# Side-chain preferences of an antibody Fv against a MaoC/PaaZ domain protein

A lone tryptophan stood out among the largely charged residues of the site, a surface formed mostly by β-strands. The target was a MaoC/PaaZ C-terminal domain-containing protein from Actinomycetes, and the binder was an antibody Fv.

Target sequence: MTHGATGLGSYEAWAELQAGTVLPSVTLEVTEQTVILVPVSTWDLFPGHHSPAYARSQGQPDMYLNTIALQGFVDRAITDHLGPDAWVRRRKIAMVDSVYPGDEIRGTATILAVRRGGESVEVDATVEVSTDRGVAVRAESTTHRYRSQ

Starting design: VH: DVQLQESGPSLVKPSQTLSLTCSVTGDSIADDENSWIRKFPGNRLEYMGYVDPDGDTGYNPSLKSRISITRDTSKNQYYLDLNSVTTEDTATYYCANDRNEYWGQGTLVTVSA VL: DIVLTQSPATLSVTPGNSVSLSCRASQSVEYALHWYQQKSHESPRLLIKFASMSGSGIPSRFSGSGSGTDFTLSINSVETEDFGMYFCQQSADYHLTFGGGTKLEIK

Co-folded model of the target and the binder:
Amino acid sequence: MTHGATGLGSYEAWAELQAGTVLPSVTLEVTEQTVILVPVSTWDLFPGHHSPAYARSQGQPDMYLNTIALQGFVDRAITDHLGPDAWVRRRKIAMVDSVYPGDEIRGTATILAVRRGGESVEVDATVEVSTDRGVAVRAESTTHRYRSQ
Amino acid sequence: DVQLQESGPSLVKPSQTLSLTCSVTGDSIADDENSWIRKFPGNRLEYMGYVDPDGDTGYNPSLKSRISITRDTSKNQYYLDLNSVTTEDTATYYCANDRNEYWGQGTLVTVSA
Amino acid sequence: DIVLTQSPATLSVTPGNSVSLSCRASQSVEYALHWYQQKSHESPRLLIKFASMSGSGIPSRFSGSGSGTDFTLSINSVETEDFGMYFCQQSADYHLTFGGGTKLEIK
């Protein structure tokens, strides 16, 4: 269900967000299938994302999620709570550690600023993605929503 | 590494249009907010405006009637046009992107008869 | 326009000592306050974003604090390469504005 725990689906609720708010975490269990599907469907054929043997030859313990998959999860940390009418205008992501099959990742967004226009609201947030080993991704996100129909 | 470089005339006559180019390497301007900032004599910085990934622009209200910021994503360049300049437009002009994380080296433009 | 007032205008310090630079906004900018350094003959360099988050590659002696209208940039144990201009900038409004700057100079 896309109705978030915060109830922030309306434009008015979005416009009332406050800096400092920490959104409820989202989680995802990462499987071998999770790791493979995004690079194959996006023509990212780097073997580190689908060959455990290759990844191990390069010093990784296993094949690992690619950047595009983690970008999507970062966006979920915002959109699962702010609703489907939000769109991500800017994303800056820093990979801190790799994510492997068997990991559970947790994404947590913190609101930094809300810019309110007459027809739109723009929200700046940070997102941290973590595993049981610590932070895997740090991101900055800017999302935008128009007052519309 | 992302690098930005301003280019254009260093001397412009009053009433003419000041036109500058920012050339970007190391990253695509198509995914970024690209801006122009200027520094006046006396160390005052003024944000001039931006063009965003959707091609939408936002301009400093004091410049809105005479400024245009455009881009060519195939050349990875973006541009500043400032119409009807006066001597008060003498400044060092900087291009910047990624929410002003990366800046060009700046180019001094003097407006003088 | 959101006006940012920086103080002091000039701050003289002996290397090794710590300093604090102030930026006050004419209305709340929440956390959307950023700090830049500009040394002579160089471009501005982002030091701190969103009041307290370090920019890329910025030494740990630089830190920021504050929210709303009152913000501080702190430099612990000033080094000789730190002398120059410091500017604050807000992004709470679509019309971004800068402060007038603080000059950090050797005492």

All structures and shifts in binding came from computation, and none was checked by experiment. Each mutant was made from, and compared with, the best design so far, called the working design. Binder residues are marked VH or VL and numbered sequentially along each chain; unmarked residues belong to the target.

## 1. VH positions 53 and 98

This mutant combined P to S at position 53 with D to S at position 98, in CDR-H2 and CDR-H3. The starting design could not be placed reliably on the target, so neither original residue had known partners. Predicted binding was reduced. The mutant's placement was also uncertain, leaving the loss unexplained.

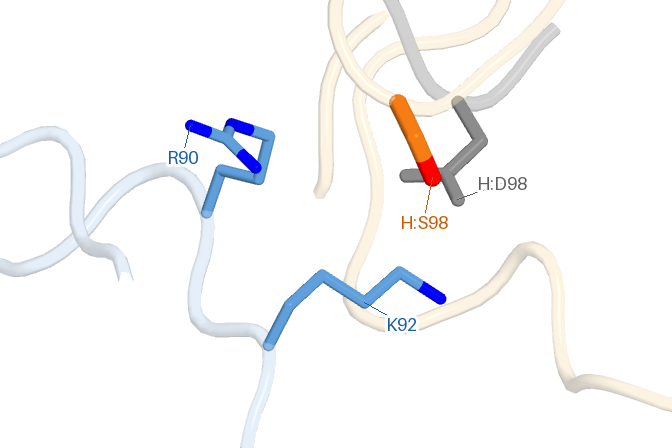
VH D to S at position 98, with the old side chain gray, the new one orange, and target R90 and K92 blue. Throughout, dashed lines are the polar contacts of just the one model drawn; the text follows the consensus of the predictions, so the two can differ.

## 2. VH position 99

R to Q at position 99 removed a positive charge from CDR-H3, whose contacts were undefined. The result was a poorer predicted binder. The arginine's charge or reach may have mattered, but no dependable structure showed how.

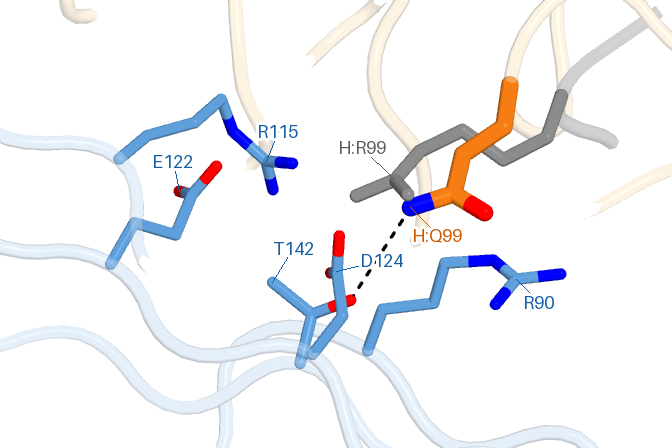
VH R to Q at position 99, with target R90, R115, E122, D124 and T142.

## 3. VL position 30

In CDR-L1, E to I at position 30 exchanged an acid with no assignable partners for a branched hydrophobic residue. Predicted affinity was lower. The binding geometry remained unresolved, and the starting design was retained.

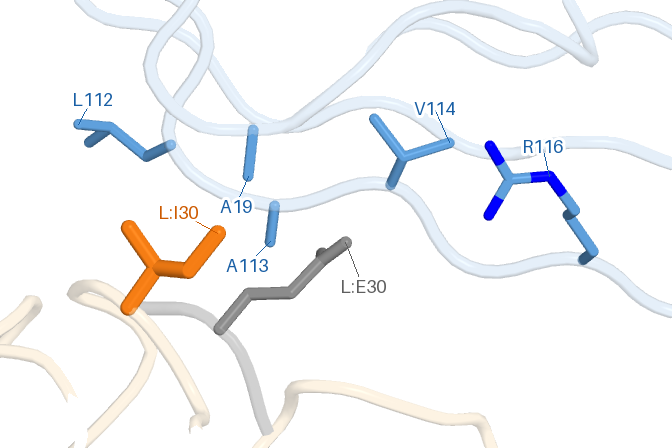
VL E to I at position 30, with target A19, L112, A113, V114 and R116.

## 4. VH position 98

D to F at position 98 put an aromatic ring in place of a small acid whose surroundings were uncertain. This reduced predicted binding. No contacts could be trusted, although the lost charge and the added bulk were both plausible causes.

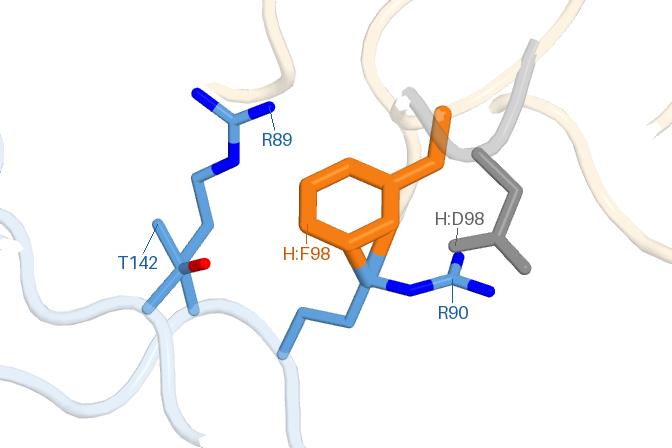
VH D to F at position 98, with the old binder laid onto the new pose beside target R89, R90 and T142.

## 5. VH positions 50 and 98

Y to E at position 50, in CDR-H2, accompanied D to P at position 98; neither old residue had established contacts. The mutant had lower predicted affinity. It too lacked a reliable placement, and the effects of the replacements could not be separated.

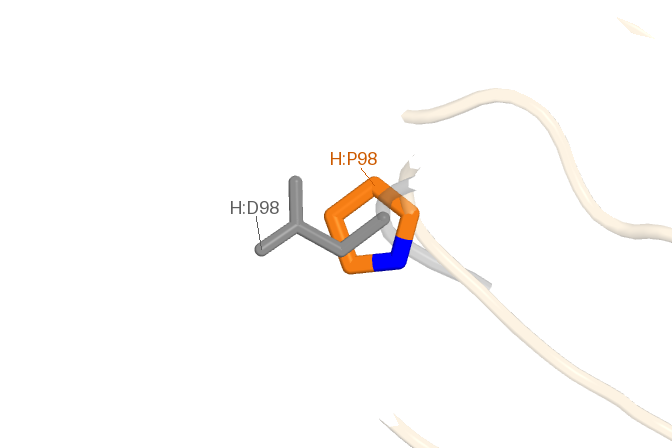
VH D to P at position 98, with the old binder laid onto the new pose and no target residue near enough to draw.

## 6. VH position 58

G to H at position 58 added a side chain to CDR-H2, where the glycine had no known partner. Predicted binding was greatly improved, and this mutant became the working design.

The interface could now be described, yet VH H58 itself made no persistent contact with the target. Contacts therefore did not explain the gain. Because glycine is unusually flexible, replacing it may have steadied the loop.

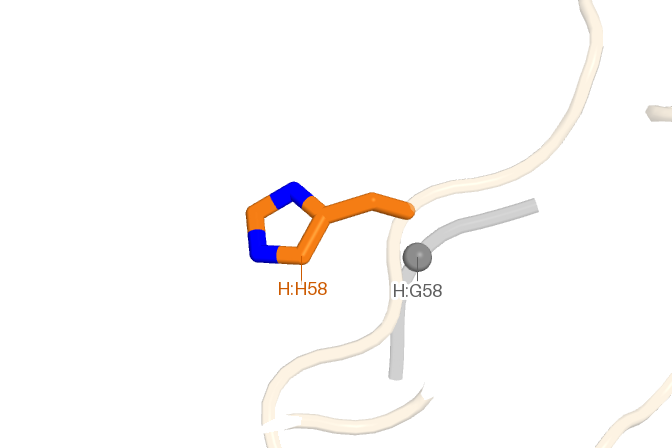
VH G to H at position 58, with no target residue near enough to draw.

## 7. VL position 31

Y to W at position 31 enlarged a CDR-L1 ring that rested against target A19. Predicted affinity was lower than that of the working design. The tryptophan still lay against A19 and found no further partner, so its extra bulk apparently brought nothing useful.

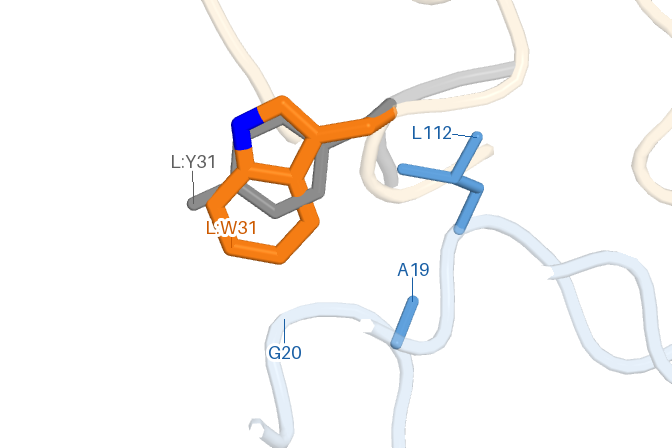
VL Y to W at position 31, with target A19, G20 and L112.

## 8. VH positions 53 and 98

P to F at position 53 was paired with D to E at position 98. The proline had leaned on target R89, while the aspartate formed a salt bridge with R90 and touched K92. This was a much poorer predicted binder.

VH F53 reached R89, R90 and T142, and VH E98 kept the R90 bridge but lost K92. Elsewhere, VH D54 gained a hydrogen bond to Y146 and VL M53 met E140, whereas VH D52 lost its salt bridge with R89 and its proximity to E122. The larger side chains may have disturbed the charge pairing, though neither could be blamed alone.

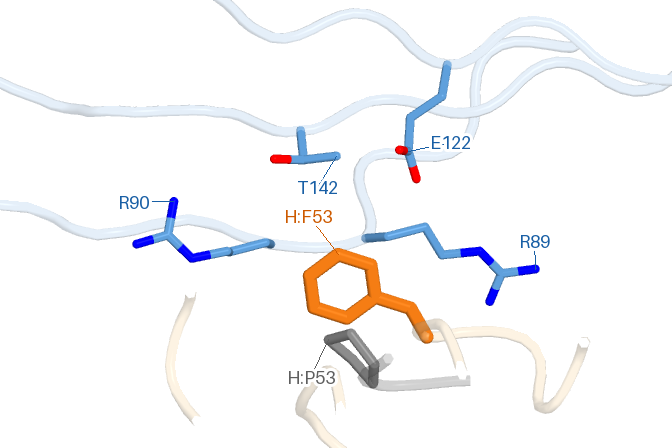
VH P to F at position 53, with target R89, R90, E122 and T142.

## 9. VL position 32

A to L at position 32 enlarged a CDR-L1 residue that only grazed target A113. Predicted binding was sharply reduced, and the Fv no longer had a dependable position on the target. There was probably too little room for leucine.

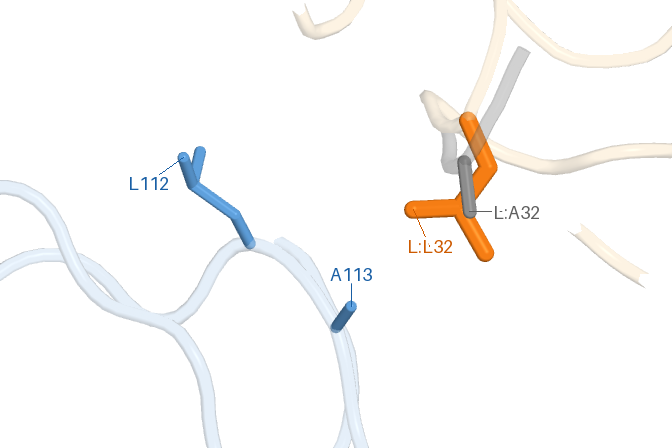
VL A to L at position 32, with target L112 and A113.

## 10. VH position 99

R to E at position 99 reversed a charge in CDR-H3. The arginine had formed a salt bridge with target D124 and a hydrogen bond to T142, while lying against R90 and near R115, both positive like itself. Predicted affinity was far lower, and no reliable complex emerged.

An acid might have suited the neighbouring arginines, but it would presumably have repelled D124. Since neutral glutamine had also fared worse, the long cationic side chain seemed worth the nearby repulsion.

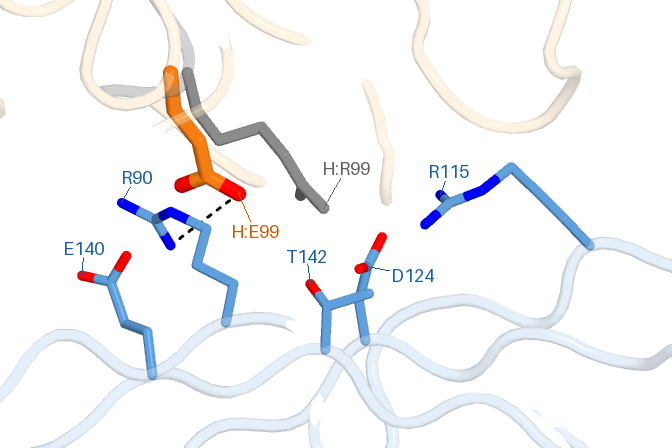
VH R to E at position 99, with target R90, R115, D124, E140 and T142.

## 11. VH position 54 and VL position 94

This mutant carried D to A at position 54 of VH (CDR-H2) and Y to F at position 94 of VL (CDR-L3). The aspartate had hydrogen-bonded to target W87 and formed a salt bridge with R89; the tyrosine lay against R115 and E122. Predicted binding was improved, and both replacements entered the working design.

VH A54 nestled against W87 and R89, while VL F94 covered R116 and G117 as well as R115 and E122. VH D52 ceased to pack against R89 but kept its salt bridge. Shedding polar groups may have made burial less costly, although this mutant could not show which replacement mattered.

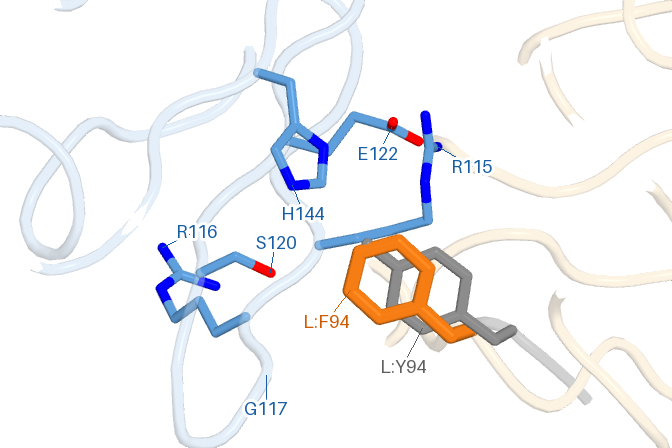
VL Y to F at position 94, with target R115, R116, G117 and E122.

## 12. VL position 94

F to T at position 94 removed the ring spanning target R115, R116, G117 and E122. A large reduction in predicted binding followed. Threonine held no lasting contact, which suggested that a short polar side chain could not cover the surface reached by an aromatic one.

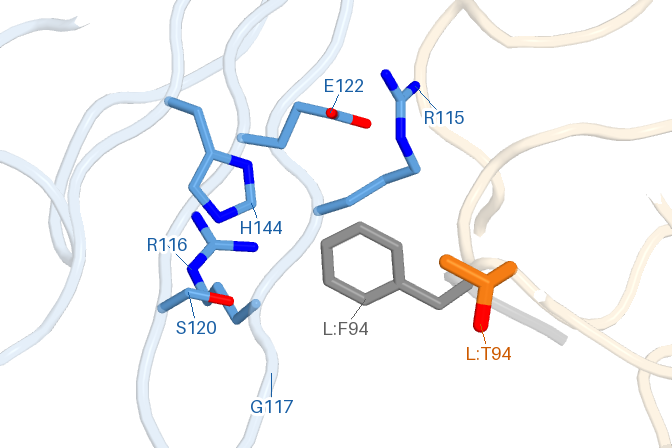
VL F to T at position 94, with target R115, R116, G117 and E122.

## 13. VL positions 50 and 91

F to L at position 50, in CDR-L2, came with S to D at position 91, in CDR-L3. The phenylalanine had touched target L112 and D124, and the serine's backbone hydrogen-bonded to R115. The pair made a poorer predicted binder.

VL L50 kept L112 but lost D124. VL D91 retained the backbone bond and added packing and a salt bridge with R115. Elsewhere, VH D32 paired with K92, VL E30 left A19 and paired with R116, and VL A92 formed a backbone hydrogen bond with R116. These gains may have been outweighed by the missing ring or the cost of burying an acid.

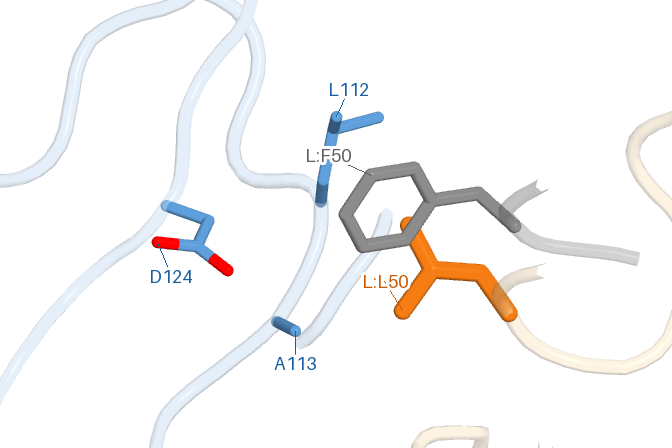
VL F to L at position 50, with target L112, A113 and D124.

## 14. VH positions 32 and 52

D to W at position 32 and D to N at position 52 removed acids from CDR-H1 and CDR-H2. VH D32 had formed a salt bridge with target R90, and VH D52 one with R89, despite lying near acidic E122. Predicted affinity was lower.

VH W32 found no stable partner, and VH N52 only brushed R89, E122 and H144. A new salt bridge between VH E101 and K92 apparently did not make up for the lost arginine pairings, whose separate contributions remained unknown.

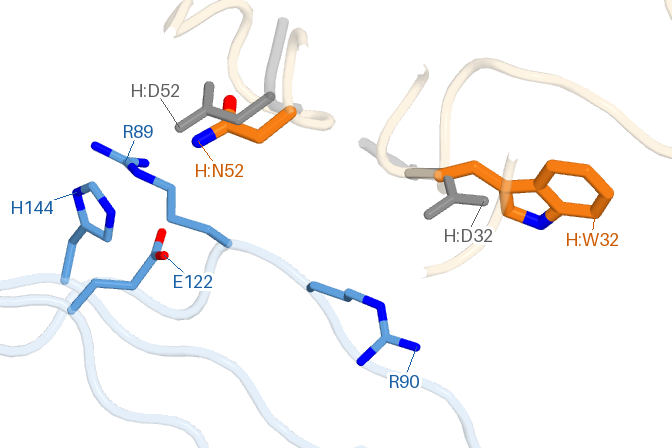
VH D to N at position 52 and D to W at position 32, with target R89, R90, E122 and H144.

## 15. VL position 30

E to Q at position 30 neutralised a side chain that rested on target A19. The mutant was a better predicted binder and became the working design.

VL Q30 touched A19 and A113 and hydrogen-bonded to the backbone of V114. Its neighbour, VL Y31, gained packing and a backbone-to-backbone hydrogen bond with L112. An amide side chain can donate a hydrogen bond, unlike glutamate or the isoleucine tried earlier, which may explain the closer fit along this strand.

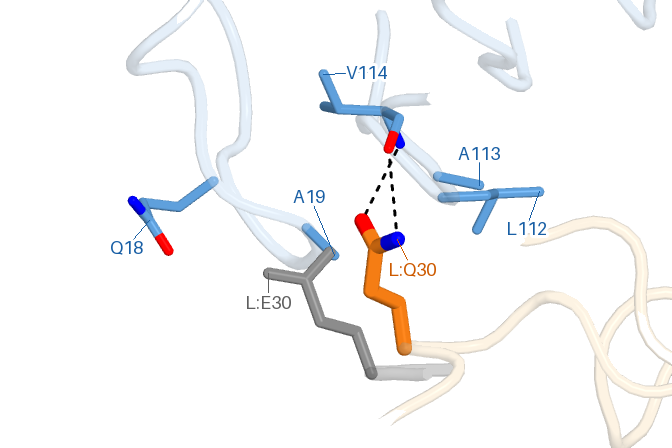
VL E to Q at position 30, with target Q18, A19, L112, A113 and V114.

## 16. VL position 94

F to Y at position 94 restored the original hydroxyl to the ring lying over target R115, R116, G117 and E122. Predicted binding was essentially unchanged, and the working design kept phenylalanine.

Tyrosine touched only R115 and E122, and VH E33 no longer lay near the like-charged E122. Either ring thus seemed adequate. By inference, the gain in mutant 11 owed more to VH A54, although VL position 30 had changed in the meantime.

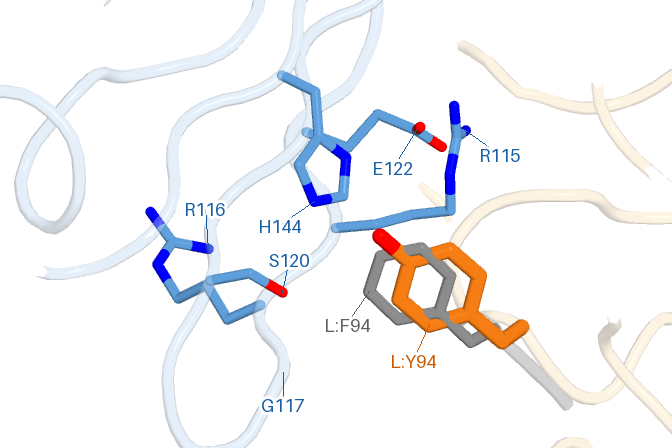
VL F to Y at position 94, with target R115, R116, G117 and E122.

## The final design and the preferences of the site

Mutant 15 was the best overall, with predicted binding greatly improved over the start. It carried VH A54, VH H58, VL Q30 and VL F94.

Final design: VH: DVQLQESGPSLVKPSQTLSLTCSVTGDSIADDENSWIRKFPGNRLEYMGYVDPAGDTHYNPSLKSRISITRDTSKNQYYLDLNSVTTEDTATYYCANDRNEYWGQGTLVTVSA VL: DIVLTQSPATLSVTPGNSVSLSCRASQSVQYALHWYQQKSHESPRLLIKFASMSGSGIPSRFSGSGSGTDFTLSINSVETEDFGMYFCQQSADFHLTFGGGTKLEIK

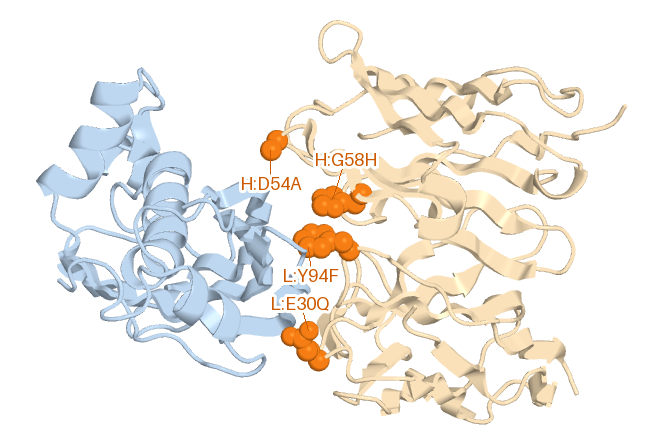
The final complex, with the target pale blue, the binder pale orange and the side chains that differ from the start as orange spheres.

The predictions favoured acids facing the target's basic residues: VH D52 and VH D56 at R89, VH D98 at R90 and K92, and VH E101 at K92. Target D124 was best met by arginine at VH position 99. Beside W87, however, a small nonpolar residue at VH position 54 appeared preferable to another acid. Histidine was strongly favoured over glycine at VH position 58, for reasons the contacts did not reveal.

In VL, the predictions favoured a neutral amide at position 30 for the V114 backbone, tyrosine at 31 against A19 and L112, alanine at 32, and an aromatic ring at 94 over R115 and E122. Phenylalanine at VL position 50 was probably worth keeping. They disfavoured added bulk at VL positions 31 and 32, loss of the ring at VL position 94, and every tested mutant that altered VH D98 or VH R99. Extra salt bridges alone did not ensure higher predicted affinity.